Side-chain replacements in a minibinder against a plant thioredoxin

The binder covers one face of a helix, together with the loops beside it, on thioredoxin H2-like isoform X1 from Erigeron canadensis. Exposed hydrophobic side chains occupy the middle of this surface, with charged ones around the rim. All structures and binding effects here are computed, not measured.

The target sequence is: MGGWFSRPDDDEDDDQDYKRFHSVSGWQLHFNEFKESDQLMVVFFSARWSDSCFLIQSHFAALASKYPDVDFVKIDVDELKDVKREFNVQAMPTFVFIKRGEEKARIVGVKDDLEKEIKNHI

The 77-residue starting binder is: MSIREIFLMIYSLARIAKNLDEESRKEFEKRVKDIKELIKEAAKEHDHEHHHEELEELEERLLKLASFLRRKLKERQ

Structure prediction before any mutation:
Amino acid sequence: MGGWFSRPDDDEDDDQDYKRFHSVSGWQLHFNEFKESDQLMVVFFSARWSDSCFLIQSHFAALASKYPDVDFVKIDVDELKDVKREFNVQAMPTFVFIKRGEEKARIVGVKDDLEKEIKNHI
Amino acid sequence: MSIREIFLMIYSLARIAKNLDEESRKEFEKRVKDIKELIKEAAKEHDHEHHHEELEELEERLLKLASFLRRKLKERQ
């Protein structure tokens, strides 16, 4: 039963250093917990059909390992459409930088320096 | 995007490319070699003039490499 709900590539990419959610309620609980924290949250809005998301995926994962005090979250926009809509995400990848439940910055696409933006908010 | 980030992305794509057929792996490796040569030219000490244009070229080549890899993986299934 359990293995069927995961895609093969997702299982290999279900890494320890960033979080994934498969329900809106799970995401909401996590988001509400982090509202009380001064930790930076970085939300990666990703689509499986996107070459750009495919390209940047390992870089995102490496940053999650490098910055353990930052909360890295990956959202599949086709699985969690309500979260995509809530953040008004129009293109993938989009990275949203959040502190205390408020959006502080946003990067759309792969050309901007993701690590530099993280450093600006920690 | 930094040069270090580019190398990390190439490394990740190369791990995935191990699952391709031999002909596709050779094409992948050729494209990686071309990207690495472009990085070497960009890193020369007397080449600090227009790194923005060189980085844009590298980013475009990375996206094309990713697209190539995804297409070949889809054909394999």

From the binder's first helix, M9 lies against target L55, I56 and H59, while L13 and I16 meet target F54. From its third helix, L62 and A66 cover target L55, L69 touches target F54, and L63, S67 and R70 surround target D51. The binder's N-terminus reaches the loop carrying target V110 and K111. Replacements are always in the binder, each candidate being built on the best design so far.

The first candidate, with E59R, L62A and L69E, is predicted to have far less affinity than the start. Binder E59 originally rests against target K111, and the two leucines cover target L55 and F54. The candidate cannot be placed reliably, so it is only an inference that lost hydrophobic cover and a positive charge beside a lysine are to blame.

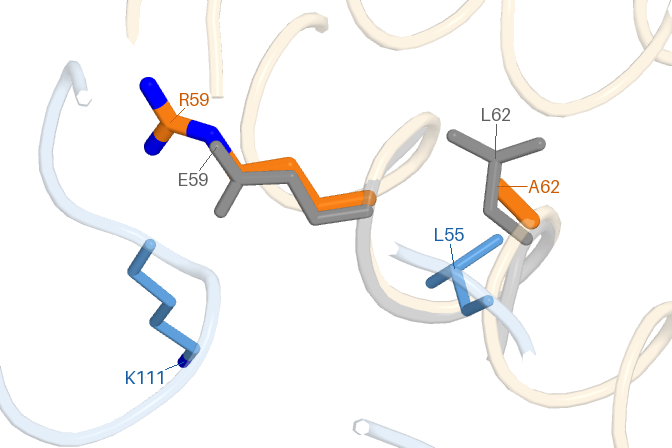
E59R and L62A are overlaid on the earlier pose near target L55 and K111, with old side chains gray, new ones orange and target residues blue. Only one of the repeated predictions is pictured each time, with dashes for its possible hydrogen bonds; a bond that most other predictions lack is treated as absent in the text.

With L13V, L63A and L69I, the modelled grip loosens sharply, and no dependable pose emerges. The original leucines touch target F54, D51 and S52. All the replacements are still nonpolar, which suggests that reach and shape matter as well as hydrophobicity.

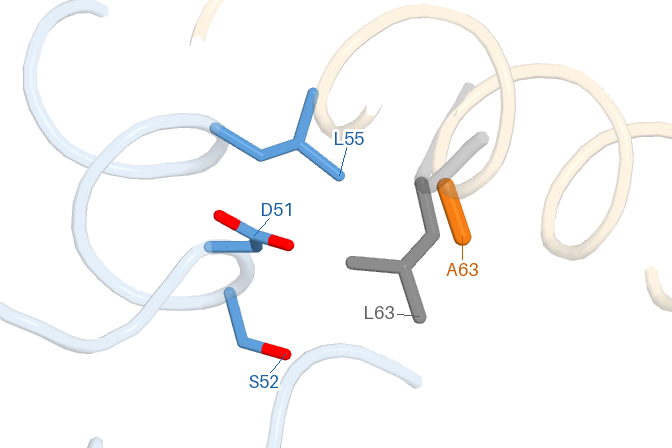
L63A is overlaid on the earlier pose beside target D51, S52 and L55.

For L63H, A66P and S67Y, the computed verdict is much worse binding. This stretch normally fits against target D51, S52 and L55, with binder S67 hydrogen bonding to the aspartate. Its new position is uncertain, but proline could distort the helix and the two rings could crowd the contact.

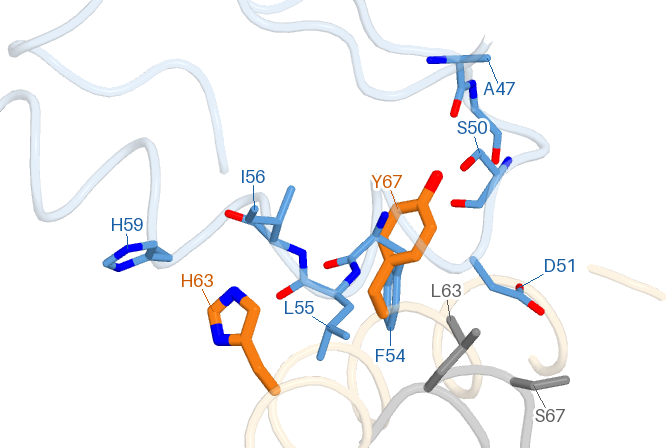
L63H and S67Y appear on the earlier pose with target R48, D51, F54 and L55.

The M9L and R70K candidate is expected to be a worse binder than the start. Both replacements are conservative, though they alter the methionine on the target helix and an arginine that pairs with target D51 and hydrogen bonds to the backbone of target R48 and W49. Without a trustworthy pose, the cause stays open.

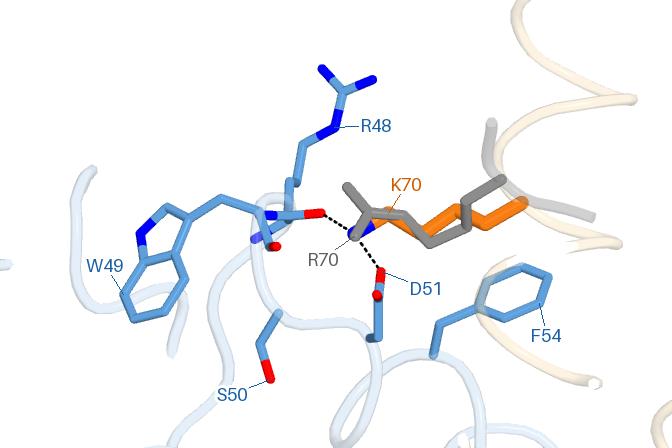
R70K is shown with target R48, W49, D51 and F54.

L8I leaves predicted affinity about where it was. The isoleucine settles against target H59, which the leucine only grazes, and binder A66 picks up target F54. These contacts bring no clear benefit, so the start remains the best design so far.

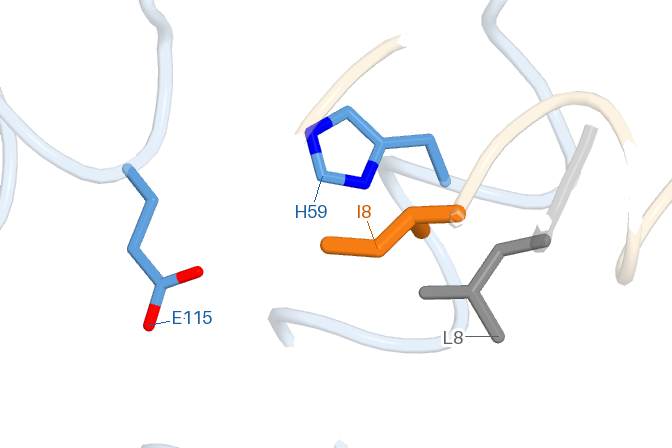
L8I is shown with target H59 and E115.

Together, M1Q, M9Y and L62Y are predicted to reduce affinity greatly. Binder M1 ordinarily holds the loop at target V110 and K111, while binder M9 and L62 converge on target L55. Two tyrosines may be too bulky there, although the modelled arrangement is too uncertain to show it.

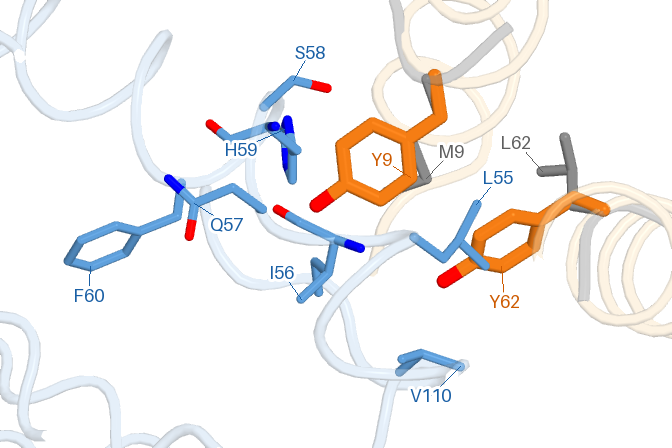
M9Y and L62Y are set on the earlier pose near target L55, I56 and H59.

With R70K and K74E, the modelled grip tightens, and this becomes the best design so far. Binder K70 keeps the salt bridge to target D51 and the contact with target F54, but gives up the arginine's backbone hydrogen bonds and its contact with target W49. Binder position 74 has no lasting contact before or after. The interface does not explain the gain; K70 and E74, a turn apart, might stabilize their helix by pairing.

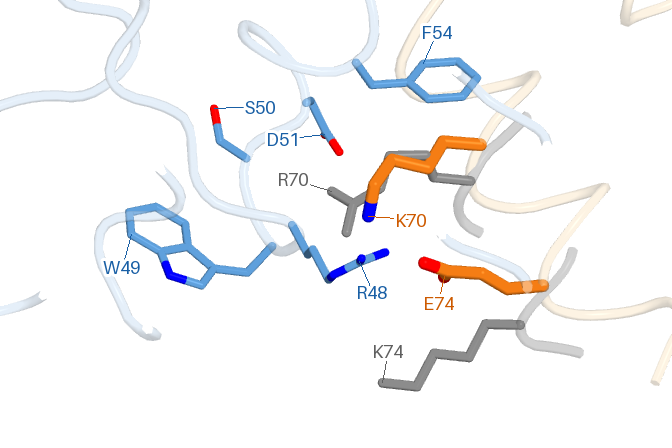
R70K and K74E are shown with target R48, W49, D51 and F54.

The computed verdict on L8I, L62A and L63F is a large loss of binding, with no well-defined pose. Since L8I alone is neutral in the starting design, suspicion falls on the other two. Alanine would withdraw cover from target L55, and phenylalanine may fit poorly against target D51 and S52.

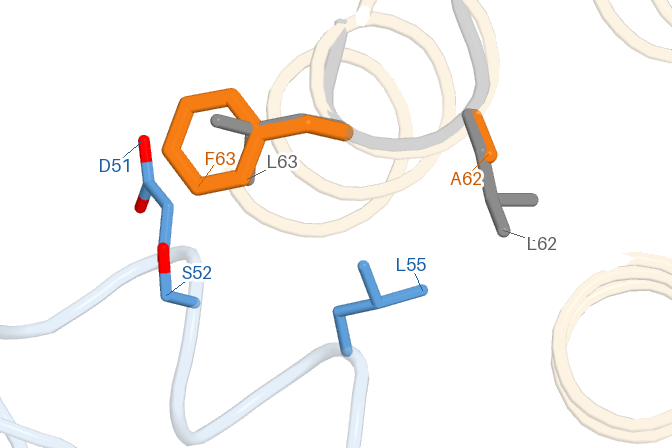
L63F and L62A are overlaid on the earlier pose beside target D51, S52 and L55.

E5L is expected to give a weaker binder than the best design so far. The glutamate hydrogen bonds to target H59, despite lying near the like charge of target D113. Leucine instead leans on target H59, K111 and D112, but the binder shifts, and target K111 loses its backbone hydrogen bond with binder M1 and its contact with binder E59. Those losses may outweigh the new packing.

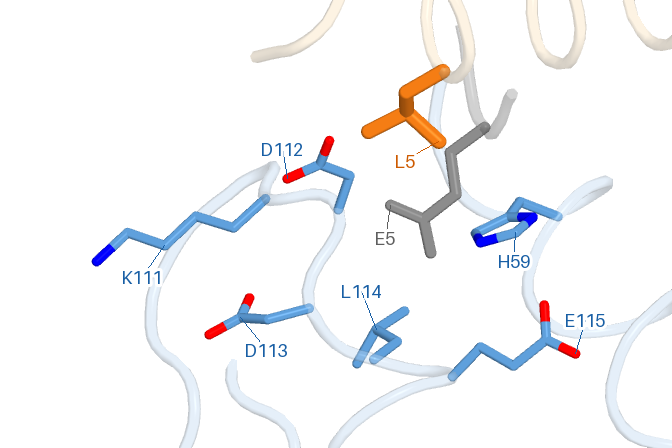
E5L is shown with target H59, K111, D112 and D113.

M1W, K70L and L73W leave predicted affinity greatly diminished and the placement unresolved. Leucine cannot reproduce the lysine's salt bridge to target D51. The tryptophans may also be too large for the sites where binder M1 meets target V110 and binder L73 meets target F54.

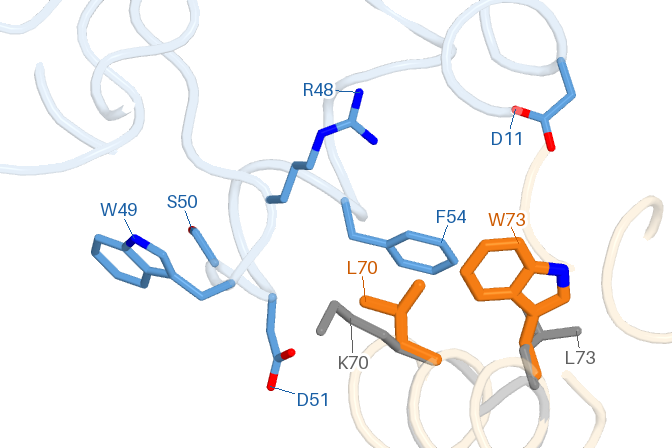
K70L and L73W appear on the earlier pose with target W49, D51 and F54.

S2D, A66R and L73M are predicted to lower affinity steeply. No reliable pose results, but the old contacts suggest reasons. Binder A66 sits against target L55, where a long, charged arginine would be hard to accommodate, and binder S2 brushes target D113, which could repel an aspartate. The methionine also alters a contact with target F54.

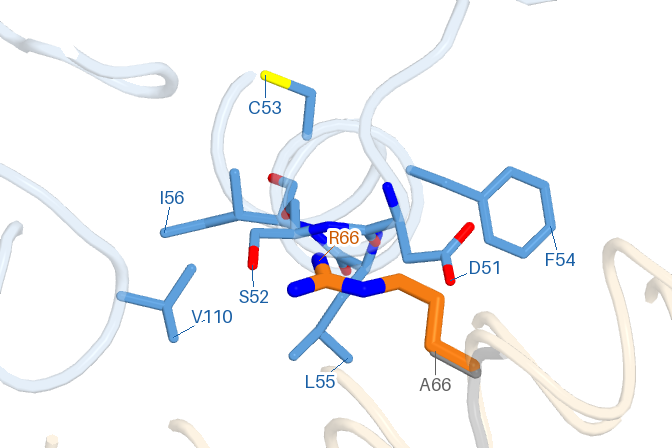
A66R is set on the earlier pose among target D51, F54, L55 and I56.

With L55I, at the binder's own position 55, the modelled grip tightens, and the replacement is carried forward. Neither side chain at this third-helix site makes steady contact with the target, but binder L13 gains a contact with target F54. A small adjustment between the binder's helices is a plausible cause.

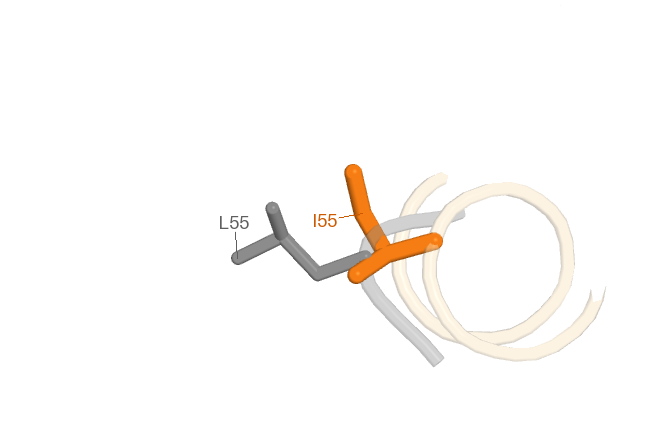
Binder L55I is shown with no target residue near enough to draw.

For E57K and L58I, the computed verdict is worse binding. These third-helix positions have no persistent target contact in either form, so the interface offers no explanation.

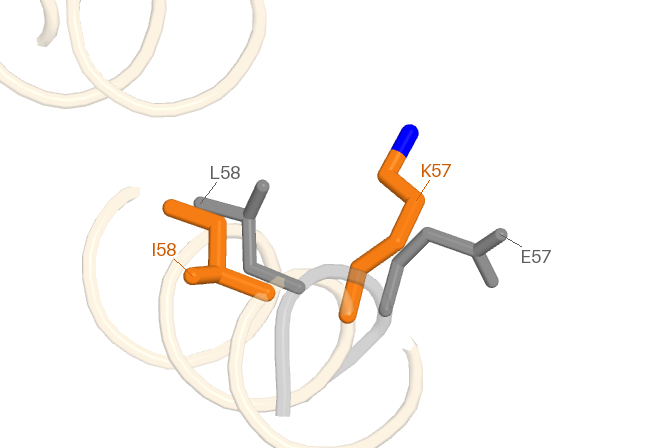
E57K and L58I are shown with no target residue near enough to draw.

The M9H, S12H and L62F candidate is expected to bind far less well than the best design so far. Binder M9 and L62 normally share target L55, and binder S12 skims target S58. The new contacts cannot be established, but three rings may overfill this space, and histidine is a polar substitute for methionine.

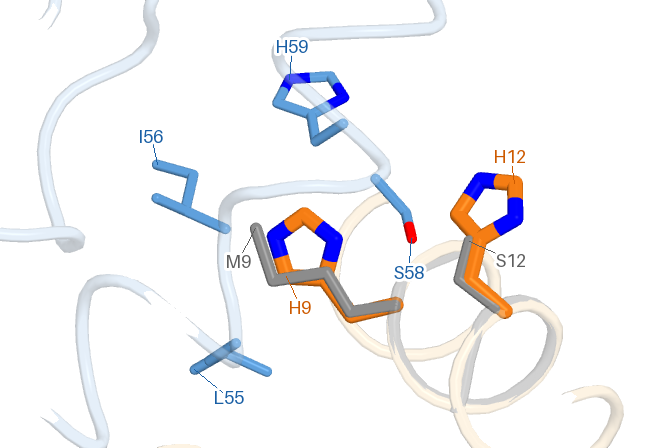
M9H and S12H are overlaid on the earlier pose near target L55, S58 and H59.

E5K, L63E and A66D leave predicted affinity much reduced, with no credible pose. Lysine would remove the like-charge pairing with target D113. However, the glutamate replaces a leucine lying against target D51, and the aspartate replaces an alanine against target L55, so repulsion and buried charge are likely costs.

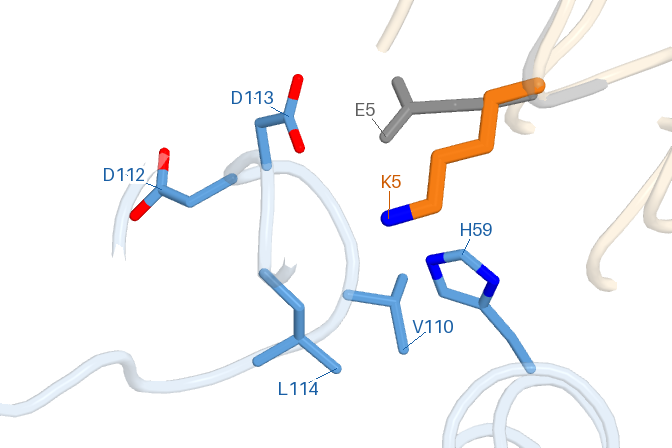
E5K appears on the earlier pose with target H59, D112 and D113.

E5L, now in the binder carrying L55I, is predicted to reduce affinity. Leucine removes the charge near target D113 and meets target H59 and D112, while binder S2 gains a hydrogen bond to target D112 and binder I16 reaches target F54. Yet target K111 again loses its hydrogen bond to binder M1 and its contact with binder E59, and the gains apparently do not compensate.

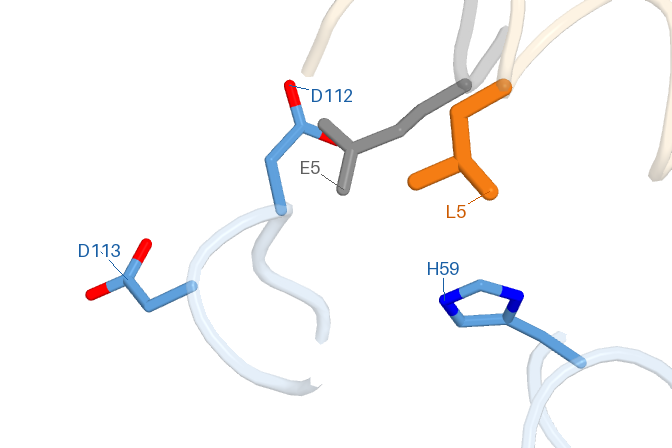
E5L is shown with target H59, D112 and D113.

With E5L, S12G and I16K together, the modelled grip tightens, and all three are kept. Binder L5 only skims target H59, K111 and D112, and glycine grazes target S58 as serine did. Binder K16 lies against target F54, which the isoleucine hardly reaches. Target K111 loses its backbone hydrogen bond to binder M1, but now packs against that residue and forms a salt bridge with binder E59. Binder R4 also no longer sits near the like charge of target K66. Because E5L alone is unfavorable in the same background, the difference comes from S12G, I16K or both, perhaps because lysine's long chain suits the aromatic ring.

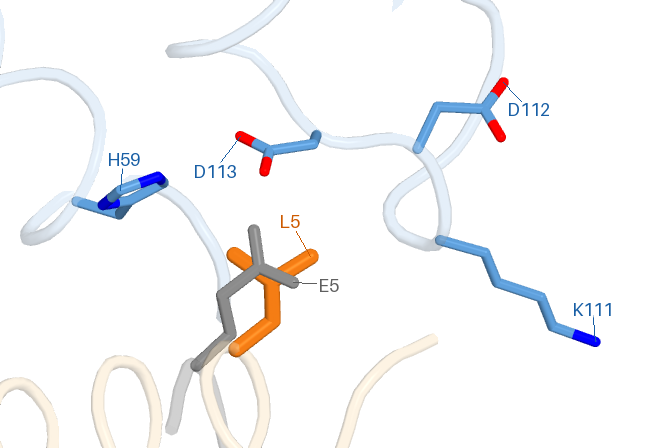
E5L is shown beside target H59, K111, D112 and D113.

The computed verdict on L8I, M9L and N19Q is improved binding, and these too are kept. Binder I8 makes fuller contact with target H59, L9 takes over the methionine's packing against target L55 and I56, and position 19 stays out of steady contact. Binder S2 gains hydrogen bonds to target D112, and binder L5 replaces M1 and E59 in packing against target K111, while binder R4 loses its salt bridge to target E115. No replacement can take sole credit. L8I is neutral in the starting design and M9L belongs to a losing pair there, so context appears to matter.

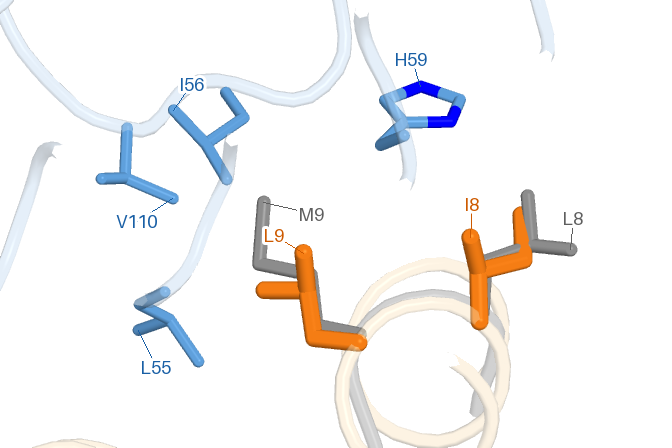
M9L and L8I are shown with target L55, I56, H59 and V110.

That candidate is the best overall and is predicted, with a confidently modelled interface, to bind far better than the start. It carries E5L, L8I, M9L, S12G, I16K, N19Q, L55I, R70K and K74E.

Its sequence is: MSIRLIFILIYGLARKAKQLDEESRKEFEKRVKDIKELIKEAAKEHDHEHHHEEIEELEERLLKLASFLKRKLEERQ

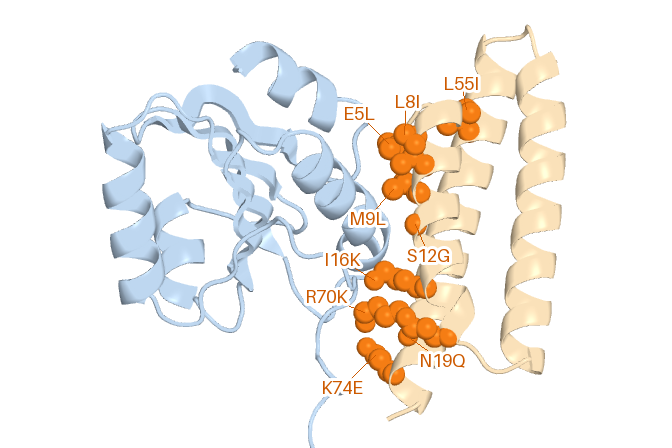
The final complex has the target in pale blue and the binder in pale orange, with side chains that differ from the start as orange spheres.

The predictions favor a binder that encloses target F54 and L55 in aliphatic side chains: leucines at binder positions 9, 13, 62, 69 and 73, a small alanine at 66, and the long chain of K16 at the edge. Around target D51, they favor binder L63 for packing, S67 for a hydrogen bond and a lysine nearby at 70. At the other end, binder I8 covers target H59, while binder M1, S2 and L5 hold the target loop from V110 to D112, although that leucine is favored only alongside other replacements. They disfavor combinations that shrink binder L62 or L63, crowd the central contact with rings, or put charge or proline at binder position 66. Positions outside the interface, such as binder I55, can also help, and extra contacts alone do not ensure better predicted binding.